The target is phosphoribosylglycinamide formyltransferase from Actinomycetes.

Target sequence: MYDDADPLLKHLRALCLAFPEALEKETFGRPTFRCGKIFAYFGQGQKDHPREASIQVLPEADEREALLADARFYVPSYIGPYGWVGLDLSVGRPDWQEIAELLDSSYRHIAPARCLALLDRDGSPADRNP

Starting antibody Fv, numbered sequentially along each chain: VH: QVQLVQSGAEVKKPGSSVKVSCKASGYNFDRYILSWVRQAPGQGLEWMGRIYASQDTTNYAQKFQGRVTITADKSTSTAYMELSSLRSEDTAVYYCARPVRRYAPKGGLEYWGQGTTVTVSS VL: QSVLTQPPSASGTPGQRVTISCSGSSSNIGSYKVNWYQQLPGTAPKLLIYDNSGRPRGVPDRFSGSKSGTSASLAISGLQSEDEADYYCAAWDNSTKAGVFGGGIKLTVL

Predicted structure:
Amino acid sequence: MYDDADPLLKHLRALCLAFPEALEKETFGRPTFRCGKIFAYFGQGQKDHPREASIQVLPEADEREALLADARFYVPSYIGPYGWVGLDLSVGRPDWQEIAELLDSSYRHIAPARCLALLDRDGSPADRNP
Amino acid sequence: QVQLVQSGAEVKKPGSSVKVSCKASGYNFDRYILSWVRQAPGQGLEWMGRIYASQDTTNYAQKFQGRVTITADKSTSTAYMELSSLRSEDTAVYYCARPVRRYAPKGGLEYWGQGTTVTVSS
Amino acid sequence: QSVLTQPPSASGTPGQRVTISCSGSSSNIGSYKVNWYQQLPGTAPKLLIYDNSGRPRGVPDRFSGSKSGTSASLAISGLQSEDEADYYCAAWDNSTKAGVFGGGIKLTVL
């Protein structure tokens, strides 16, 4: 269960939908953002820790290792074994430039060649004003 | 505005050490890897190593292992590269550089310091 | 002798499209993303392309990068006189556990 009017979700939605052919779809009661495959989740927690104010991305393997050394990042339930990491946004102010960079990396990880060509033609949201 | 400002040029004798500083501003210093790259006169670029200031962890190219020490002072947002047992072939311009992406140990280097010329001669 | 191989020079005329190549191996370009740098004489390198094809803020869209197998290419369309510079490809190399650069290619605009 999530609040569709949540300001964190609204900002995340705007960033995610700025990627080529990105779509939002609710999956297992949570917002997901996809270009065919999912490149971002909102609010995927851990066992006994819901993490309602969070995002999840799919980084490259060595990027994942570096992210998890930072205490704000965690291994989410269900998707964590597949390489996903979560970023906890419950403390402090969100760094939307950082989030845009994470989304760009995740999108490039999963998107087909045609969508990547559009991204390169139009410029990434991470290289514009996030 | 992201800036990397390096210490001034140095002239050193063989067998001595040099320590180059790189002061960062305009971003969260401990959220980015900082890399060191050198360029000998008329030659190409050579990666030396990097530091991840938040974790105080380093990686060095094998060529420099045992001679290079990269450190960071988070309180002043300054990284240091020290190269010991200097030889004439260590004459080069030394650069610090920050990648495009946070937490990207293999990422492209977007911001560069102005370079520090180190000359090793007797 | 560079781990990544680039021709020593290339040339073009204003308005042309030129392609600059970079050859590596499965231990570097074949497994890891490629970055491209421009270097004008007496200056620090400037990042043109990151992660095979991404353009940092401020880099014109006439610069594009691509990768196929163990080779990478930088394409410059609408060639301009200010594009005369040295160009370096770069990637991680797992065999040496280090970043590696190509030897550089001098582009002359005629």
């Amino acid at each position: 269960m999530y609040d569709d009017a949540d300001p964190l979700l609204k900002h995340l939605r705007a960033l995610c939908l700025a990627f080529p052919e990105a779509l939002e779809k609710e999956t297992f009661g949570r917002p997901t953002f996809r270009c065919g495959k999912i490149f971002a989740y909102f609010g995927q927690g851990q066992k006994d820790h819901p993490r309602e104010a969070s995002i999840q991305v799919l980084p490259e393997a060595d990027e994942r290792e570096a992210l998890l050394a930072d205490a704000r990042f965690y291994v989410p339930s269900y998707i964590g074994p597949y390489g996903w990491v979560g970023l906890d946004l419950s403390v402090g102010r969100p760094d939307w430039q950082e989030i845009a960079e994470l989304l760009d990396s995740s999108y490039r990880h999963i998107a087909p060649a045609r969508c990547l060509a559009l991204l390169d033609r139009d410029g990434s949201p991470a290289d514009r004003n996030p | 505005q992201v800036q990397l400002v390096q210490s001034g040029a140095e002239v050193k004798k063989p067998g001595s050490s040099v320590k180059v500083s790189c002061k960062a501003s305009g971003y969260n210093f401990d959220r980015y890897i900082l890399s060191w790259v050198r360029q000998a006169p008329g030659q190409g670029l050579e990666w030396m190593g990097r530091i991840y200031a938040s974790q105080d962890t380093t990686n060095y190219a094998q060529k420099f292992q045992g001679r290079v020490t990269i450190t960071a002072d988070k309180s002043t947002s300054t990284a240091y590269m020290e190269l010991s047992s200097l030889r004439s072939e260590d004459t080069a311009v030394y650069y610090c550089a920050r990648p495009v992406r946070r937490y990207a140990p293999k990422g492209g280097l977007e911001y560069w310091g102005q370079g520090t010329t180190v000359t090793v001669s007797s | 002798q560079s781990v990544l191989t680039q021709p020593p020079s290339a040339s073009g005329t204003p308005g042309q499209r030129v392609t600059i190549s970079c050859s590596g191996s499965s231990s570097n370009i074949g497994s890891y993303k490629v970055n491209w740098y421009q270097q004008l004489p007496g200056t620090a390198p400037k990042l043109l392309i990151y992660d095979n094809s991404g353009r940092p803020r401020g880099v014109p869209d006439r610069f594009s990068g691509s990768k196929s197998g163990t080779s990478a290419s930088l394409a410059i369309s609408g060639l301009q006189s200010e594009d005369e510079a040295d160009y370096y490809c770069a990637a991680w190399d797992n065999s040496t556990k280090a970043g590696v650069f190509g030897g550089g290619i001098k582009l002359t605009v005629l």

All structures and binding outcomes here are computed predictions, untested by experiment.

## Round 1

Light Gly54 grazes target Arg108 and Asp120, and light Arg57 hydrogen-bonds to the backbone of target Asp127. Is light Gly54Asp with light Arg57His likely to harm binding?

Result: Yes, likely harmful, so the start remains the reference. The variant cannot be placed reliably, leaving no contacts to explain why.

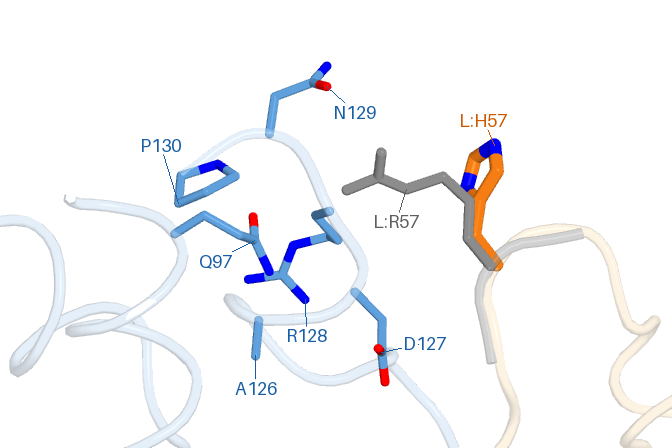
Light Arg57His overlaid on the reference pose near target Asp127 and Arg128, with the old side chain gray, the new orange and target residues blue. These views use one predicted model apiece and draw its polar contacts as dashes; the description keeps to bonds found in a majority of the models.

## Round 2

Heavy Ser54 has no stable contact, and light Gly54 only brushes target Arg108 and Asp120. Is heavy Ser54Leu with light Gly54Arg likely to strengthen binding?

Result: Yes, probably greatly, and this becomes the reference. The leucine rests against target Asp70, while the arginine forms a salt bridge with target Asp104 and lies along Arg108 despite their like charges. The pose shifts, and heavy Arg101 trades target Asp104 for Glu63. Either mutation could drive the gain.

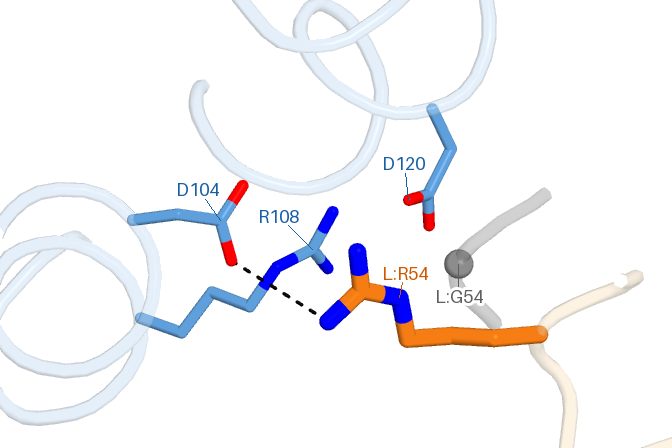
Light Gly54Arg with target Asp104, Arg108 and Asp120.

## Round 3

Heavy Arg31 pairs with target Asp70 near Arg72, and heavy Tyr52 contacts target Ala66, hydrogen-bonding to its backbone. Is heavy Arg31Phe with heavy Tyr52Phe predicted to enhance binding?

Result: No, predicted binding falls sharply. Heavy Phe31 hardly reaches the target, and heavy Phe52 still meets target Ala66 but lacks the bonding hydroxyl. Losing either polar interaction may be responsible.

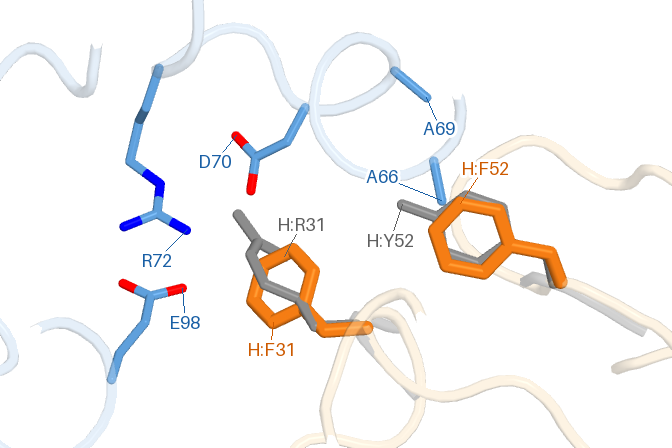
Heavy Arg31Phe and Tyr52Phe with target Ala66, Asp70 and Arg72.

## Round 4

Heavy Arg102 forms salt bridges with target Asp95 and Glu101 and leans on Glu98. Light Arg54 engages target Asp104 and Arg108. Is heavy Arg102His with light Arg54Trp likely to harm binding?

Result: Yes, likely very harmful. The histidine keeps target Glu98 and hydrogen-bonds to Glu101, while the tryptophan spreads over target Arg108, Leu119, Asp120 and Ser124. These contacts apparently cannot replace the lost charge pairing.

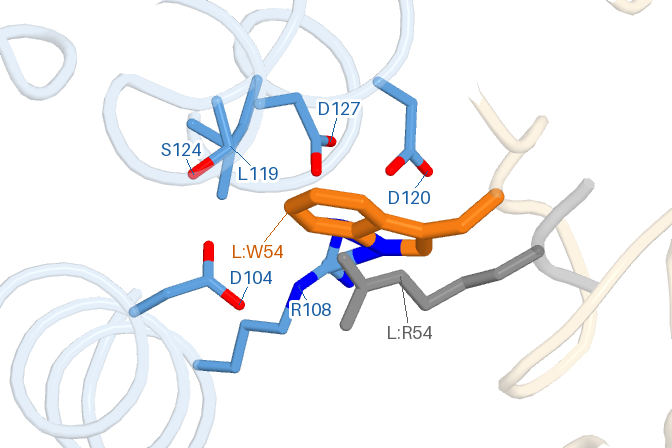
Light Arg54Trp with target Asp104, Arg108, Leu119, Asp120 and Ser124.

## Round 5

Heavy Arg31 and heavy Leu54 both contact target Asp70. Is heavy Arg31Tyr with heavy Leu54Trp likely to strengthen binding?

Result: No, it probably weakens it greatly. No dependable pose emerges, so crowding by the larger rings is only a guess.

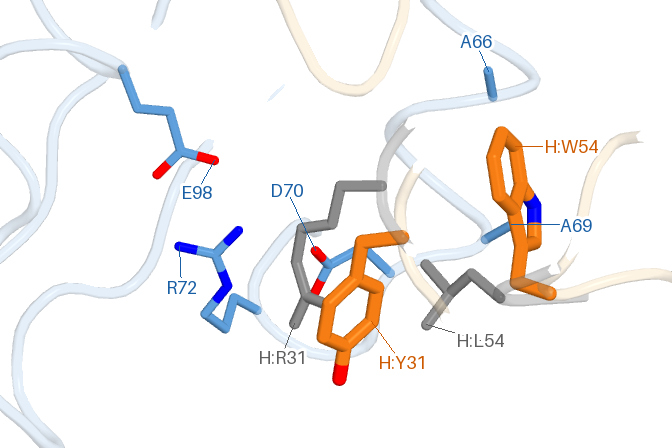
Heavy Arg31Tyr and Leu54Trp with target Ala69, Asp70 and Arg72.

## Round 6

Heavy Ala104 skims target Glu63, and light Arg54 meets target Asp104 and Arg108. Is heavy Ala104His with light Arg54Asn expected to enhance binding?

Result: No, predicted binding is about the same, and the reference stays. The histidine presses against target Glu63, and the asparagine hydrogen-bonds to target Arg108. Heavy Arg101 leaves target Glu63 for Asp104 and Asp127, perhaps offsetting the light chain's lost salt bridge.

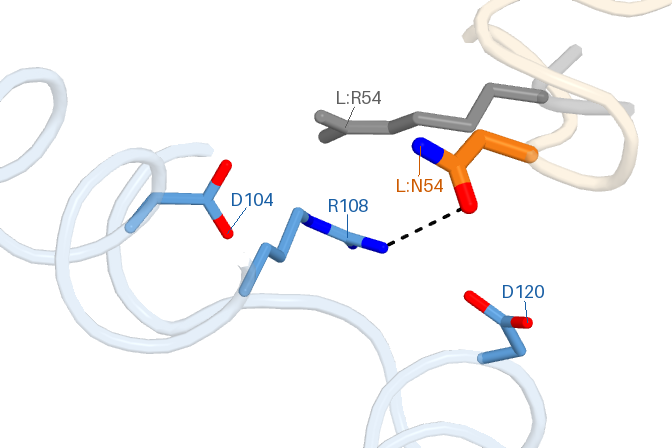
Light Arg54Asn with target Asp104, Arg108 and Asp120.

## Round 7

Heavy Arg31 pairs with target Asp70 but sits near the positive Arg72, and heavy Gln55 rests on target Ala69. Is heavy Arg31Thr with heavy Gln55Val likely to harm binding?

Result: No, likely beneficial, and both mutations join the reference. The threonine just brushes target Asp70, and the valine keeps the Ala69 contact. Relief from charge repulsion, or a nonpolar partner for alanine's methyl group, may outweigh the lost salt bridge.

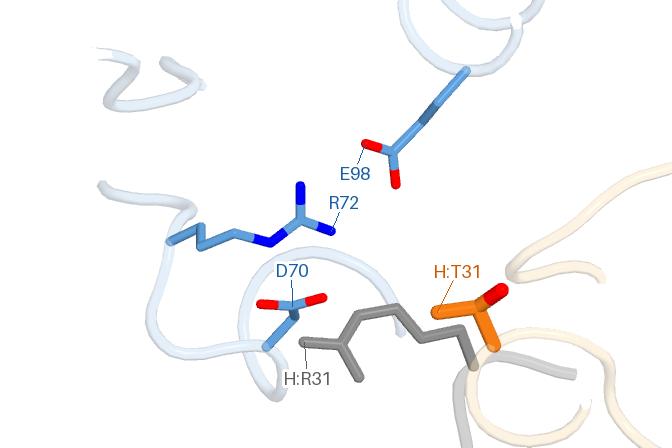
Heavy Arg31Thr with target Asp70, Arg72 and Glu98.

## Round 8

Heavy Leu54 lies against target Asp70, and heavy Pro105 against target Asp62. Is heavy Leu54Phe with heavy Pro105Tyr likely to strengthen binding?

Result: No, it probably weakens it severely. Both contacts persist, with the phenylalanine adding target Ala69 and the tyrosine target Ala66. Contacts do not explain the drop, though proline's rigidity may help shape CDR-H3.

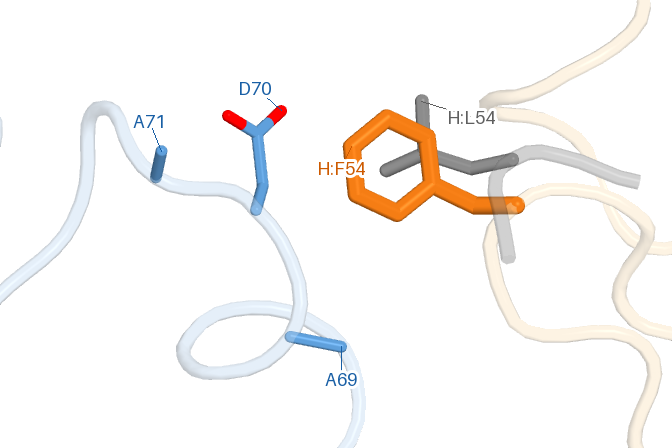
Heavy Leu54Phe with target Ala69, Asp70 and Ala71.

## Round 9

Heavy Ile33, in CDR-H1, makes no lasting target contact. Is heavy Ile33Phe predicted to enhance binding?

Result: Yes, predicted binding improves, and this becomes the reference. The ring reaches target Ala66, and heavy Pro105 gains contact with target Glu63. This lone mutation plausibly fills space beside a small, nonpolar helix residue.

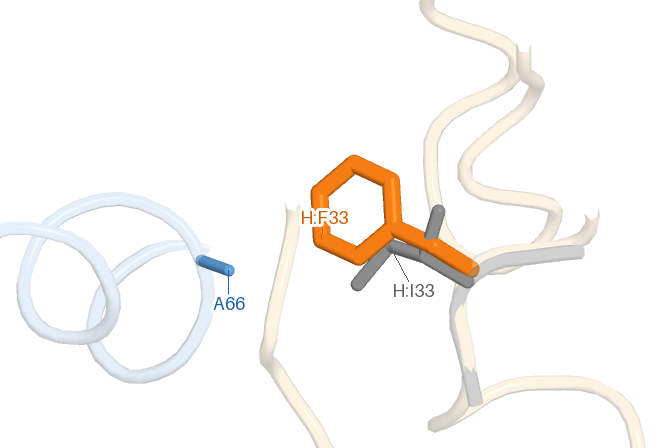
Heavy Ile33Phe with target Ala66.

## Round 10

Heavy Arg102 bridges target Asp95 and Glu101, and heavy Lys106 leans on target Asp62. Is heavy Arg102Pro with heavy Lys106Asn likely to harm binding?

Result: Yes, likely harmful. The asparagine hydrogen-bonds to target Asp62, but the proline scarcely reaches Glu101. The missing salt bridges are a plausible cause.

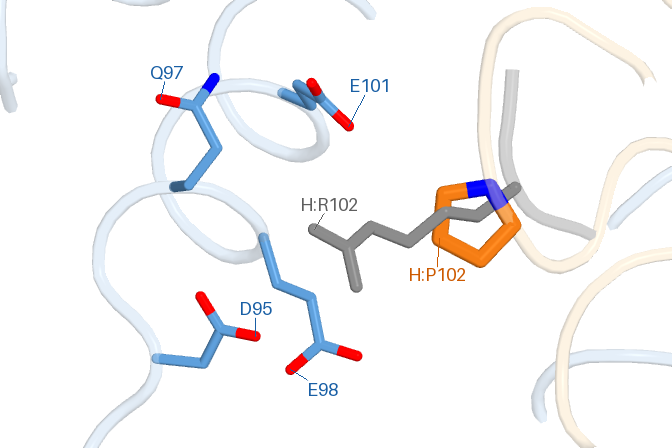
Heavy Arg102Pro with target Asp95, Glu98 and Glu101.

## Round 11

Heavy Asp30 has no regular target partner, while heavy Arg102 engages target Asp95, Glu98 and Glu101. Is heavy Asp30Glu with heavy Arg102Pro likely to strengthen binding?

Result: No, it probably weakens it. Neither new residue holds a target contact. Every variant lacking heavy Arg102 fares worse, suggesting that this acidic patch favors a positive partner, although none isolates the change.

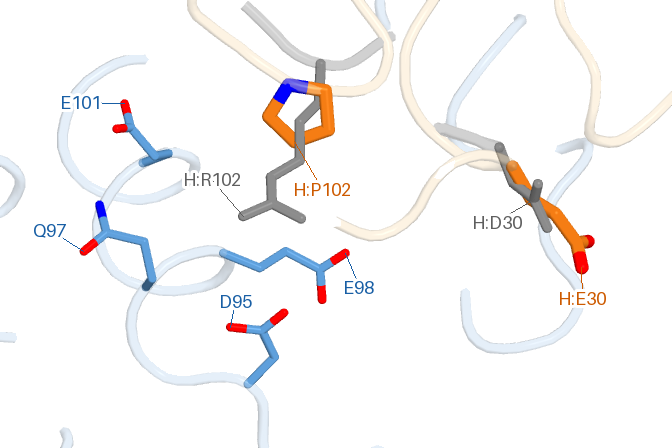
Heavy Arg102Pro and Asp30Glu with target Asp95, Glu98 and Glu101.

## Round 12

Heavy Val55 touches target Ala69, and heavy Pro105 sits against target Asp62 and Glu63. Is heavy Val55Pro with heavy Pro105Leu expected to enhance binding?

Result: No, modelled binding drops steeply. The new proline retains target Ala69, but the leucine only grazes Asp62, and heavy Ala104 loses target Glu63. CDR-H3 may fit this helix less well, though either mutation could contribute.

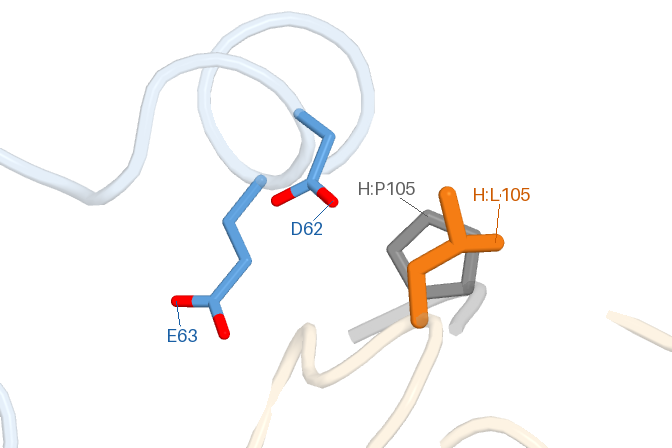
Heavy Pro105Leu with target Asp62 and Glu63.

## Round 13

Heavy Leu54 contacts target Asp70, and light Arg54 now lies along target Arg108 without bridging to Asp104. Is heavy Leu54Tyr with light Arg54Thr likely to harm binding?

Result: Yes, likely very harmful. The tyrosine adds target Ala69, and the threonine hydrogen-bonds to target Arg108 and Asp120. However, heavy Tyr103 loses its hydrogen bond to target Asp70, and heavy Arg101 swaps target Glu63 for Asp104. The bulkier ring may disturb the fit around target Asp70.

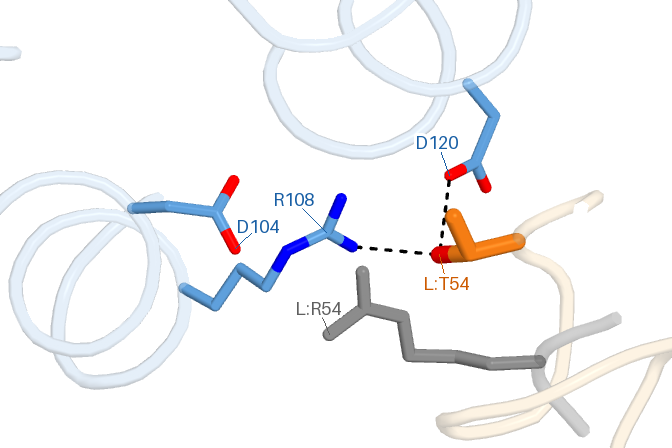
Light Arg54Thr with target Asp104, Arg108 and Asp120.

## Round 14

Light Arg54 rests against the similarly charged target Arg108. Is light Arg54Glu likely to strengthen binding?

Result: No, it probably weakens it. The glutamate forms a salt bridge with target Arg108 but approaches the negative Asp120, and heavy Tyr103 loses target Phe73. Repulsion or lost packing may outweigh the new pairing.

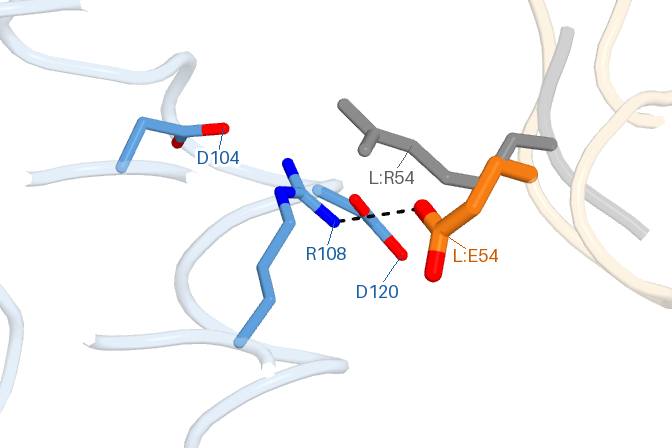
Light Arg54Glu with target Asp104, Arg108 and Asp120.

## What the predictions favor

The best design comes from round 9 and is predicted to bind far better than the start. It carries heavy Arg31Thr, Ile33Phe, Ser54Leu and Gln55Val, plus light Gly54Arg.

Its sequence: VH: QVQLVQSGAEVKKPGSSVKVSCKASGYNFDTYFLSWVRQAPGQGLEWMGRIYALVDTTNYAQKFQGRVTITADKSTSTAYMELSSLRSEDTAVYYCARPVRRYAPKGGLEYWGQGTTVTVSS VL: QSVLTQPPSASGTPGQRVTISCSGSSSNIGSYKVNWYQQLPGTAPKLLIYDNSRRPRGVPDRFSGSKSGTSASLAISGLQSEDEADYYCAAWDNSTKAGVFGGGIKLTVL

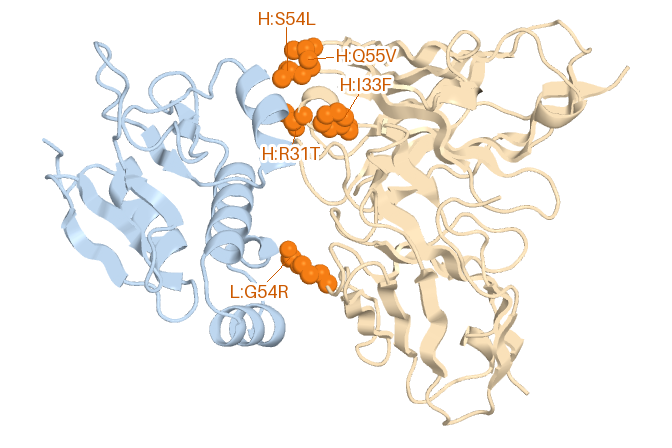
The final complex, with the target pale blue, the binder pale orange and side chains that differ from the start as orange spheres.

The predictions favor aromatic heavy Phe33 and Tyr52 around target Ala66, with aliphatic heavy Leu54 and Val55 against target Asp70 and Ala69. Heavy Tyr103 combines packing against target Ala66, Leu67 and Phe73 with hydrogen bonds, while compact heavy Pro105 fits target Asp62 and Glu63.

Positive side chains suit the surrounding acids: heavy Arg102 pairs with target Asp95 and Glu101, heavy Arg101 with target Glu63, light Lys33 with target Glu60, and light Arg57 with target Asp127.

The predictions argue against acids at light 54, aromatic rings at heavy 31 or 54, and replacing heavy Arg102 or Pro105, although most of these warnings rest on paired mutations.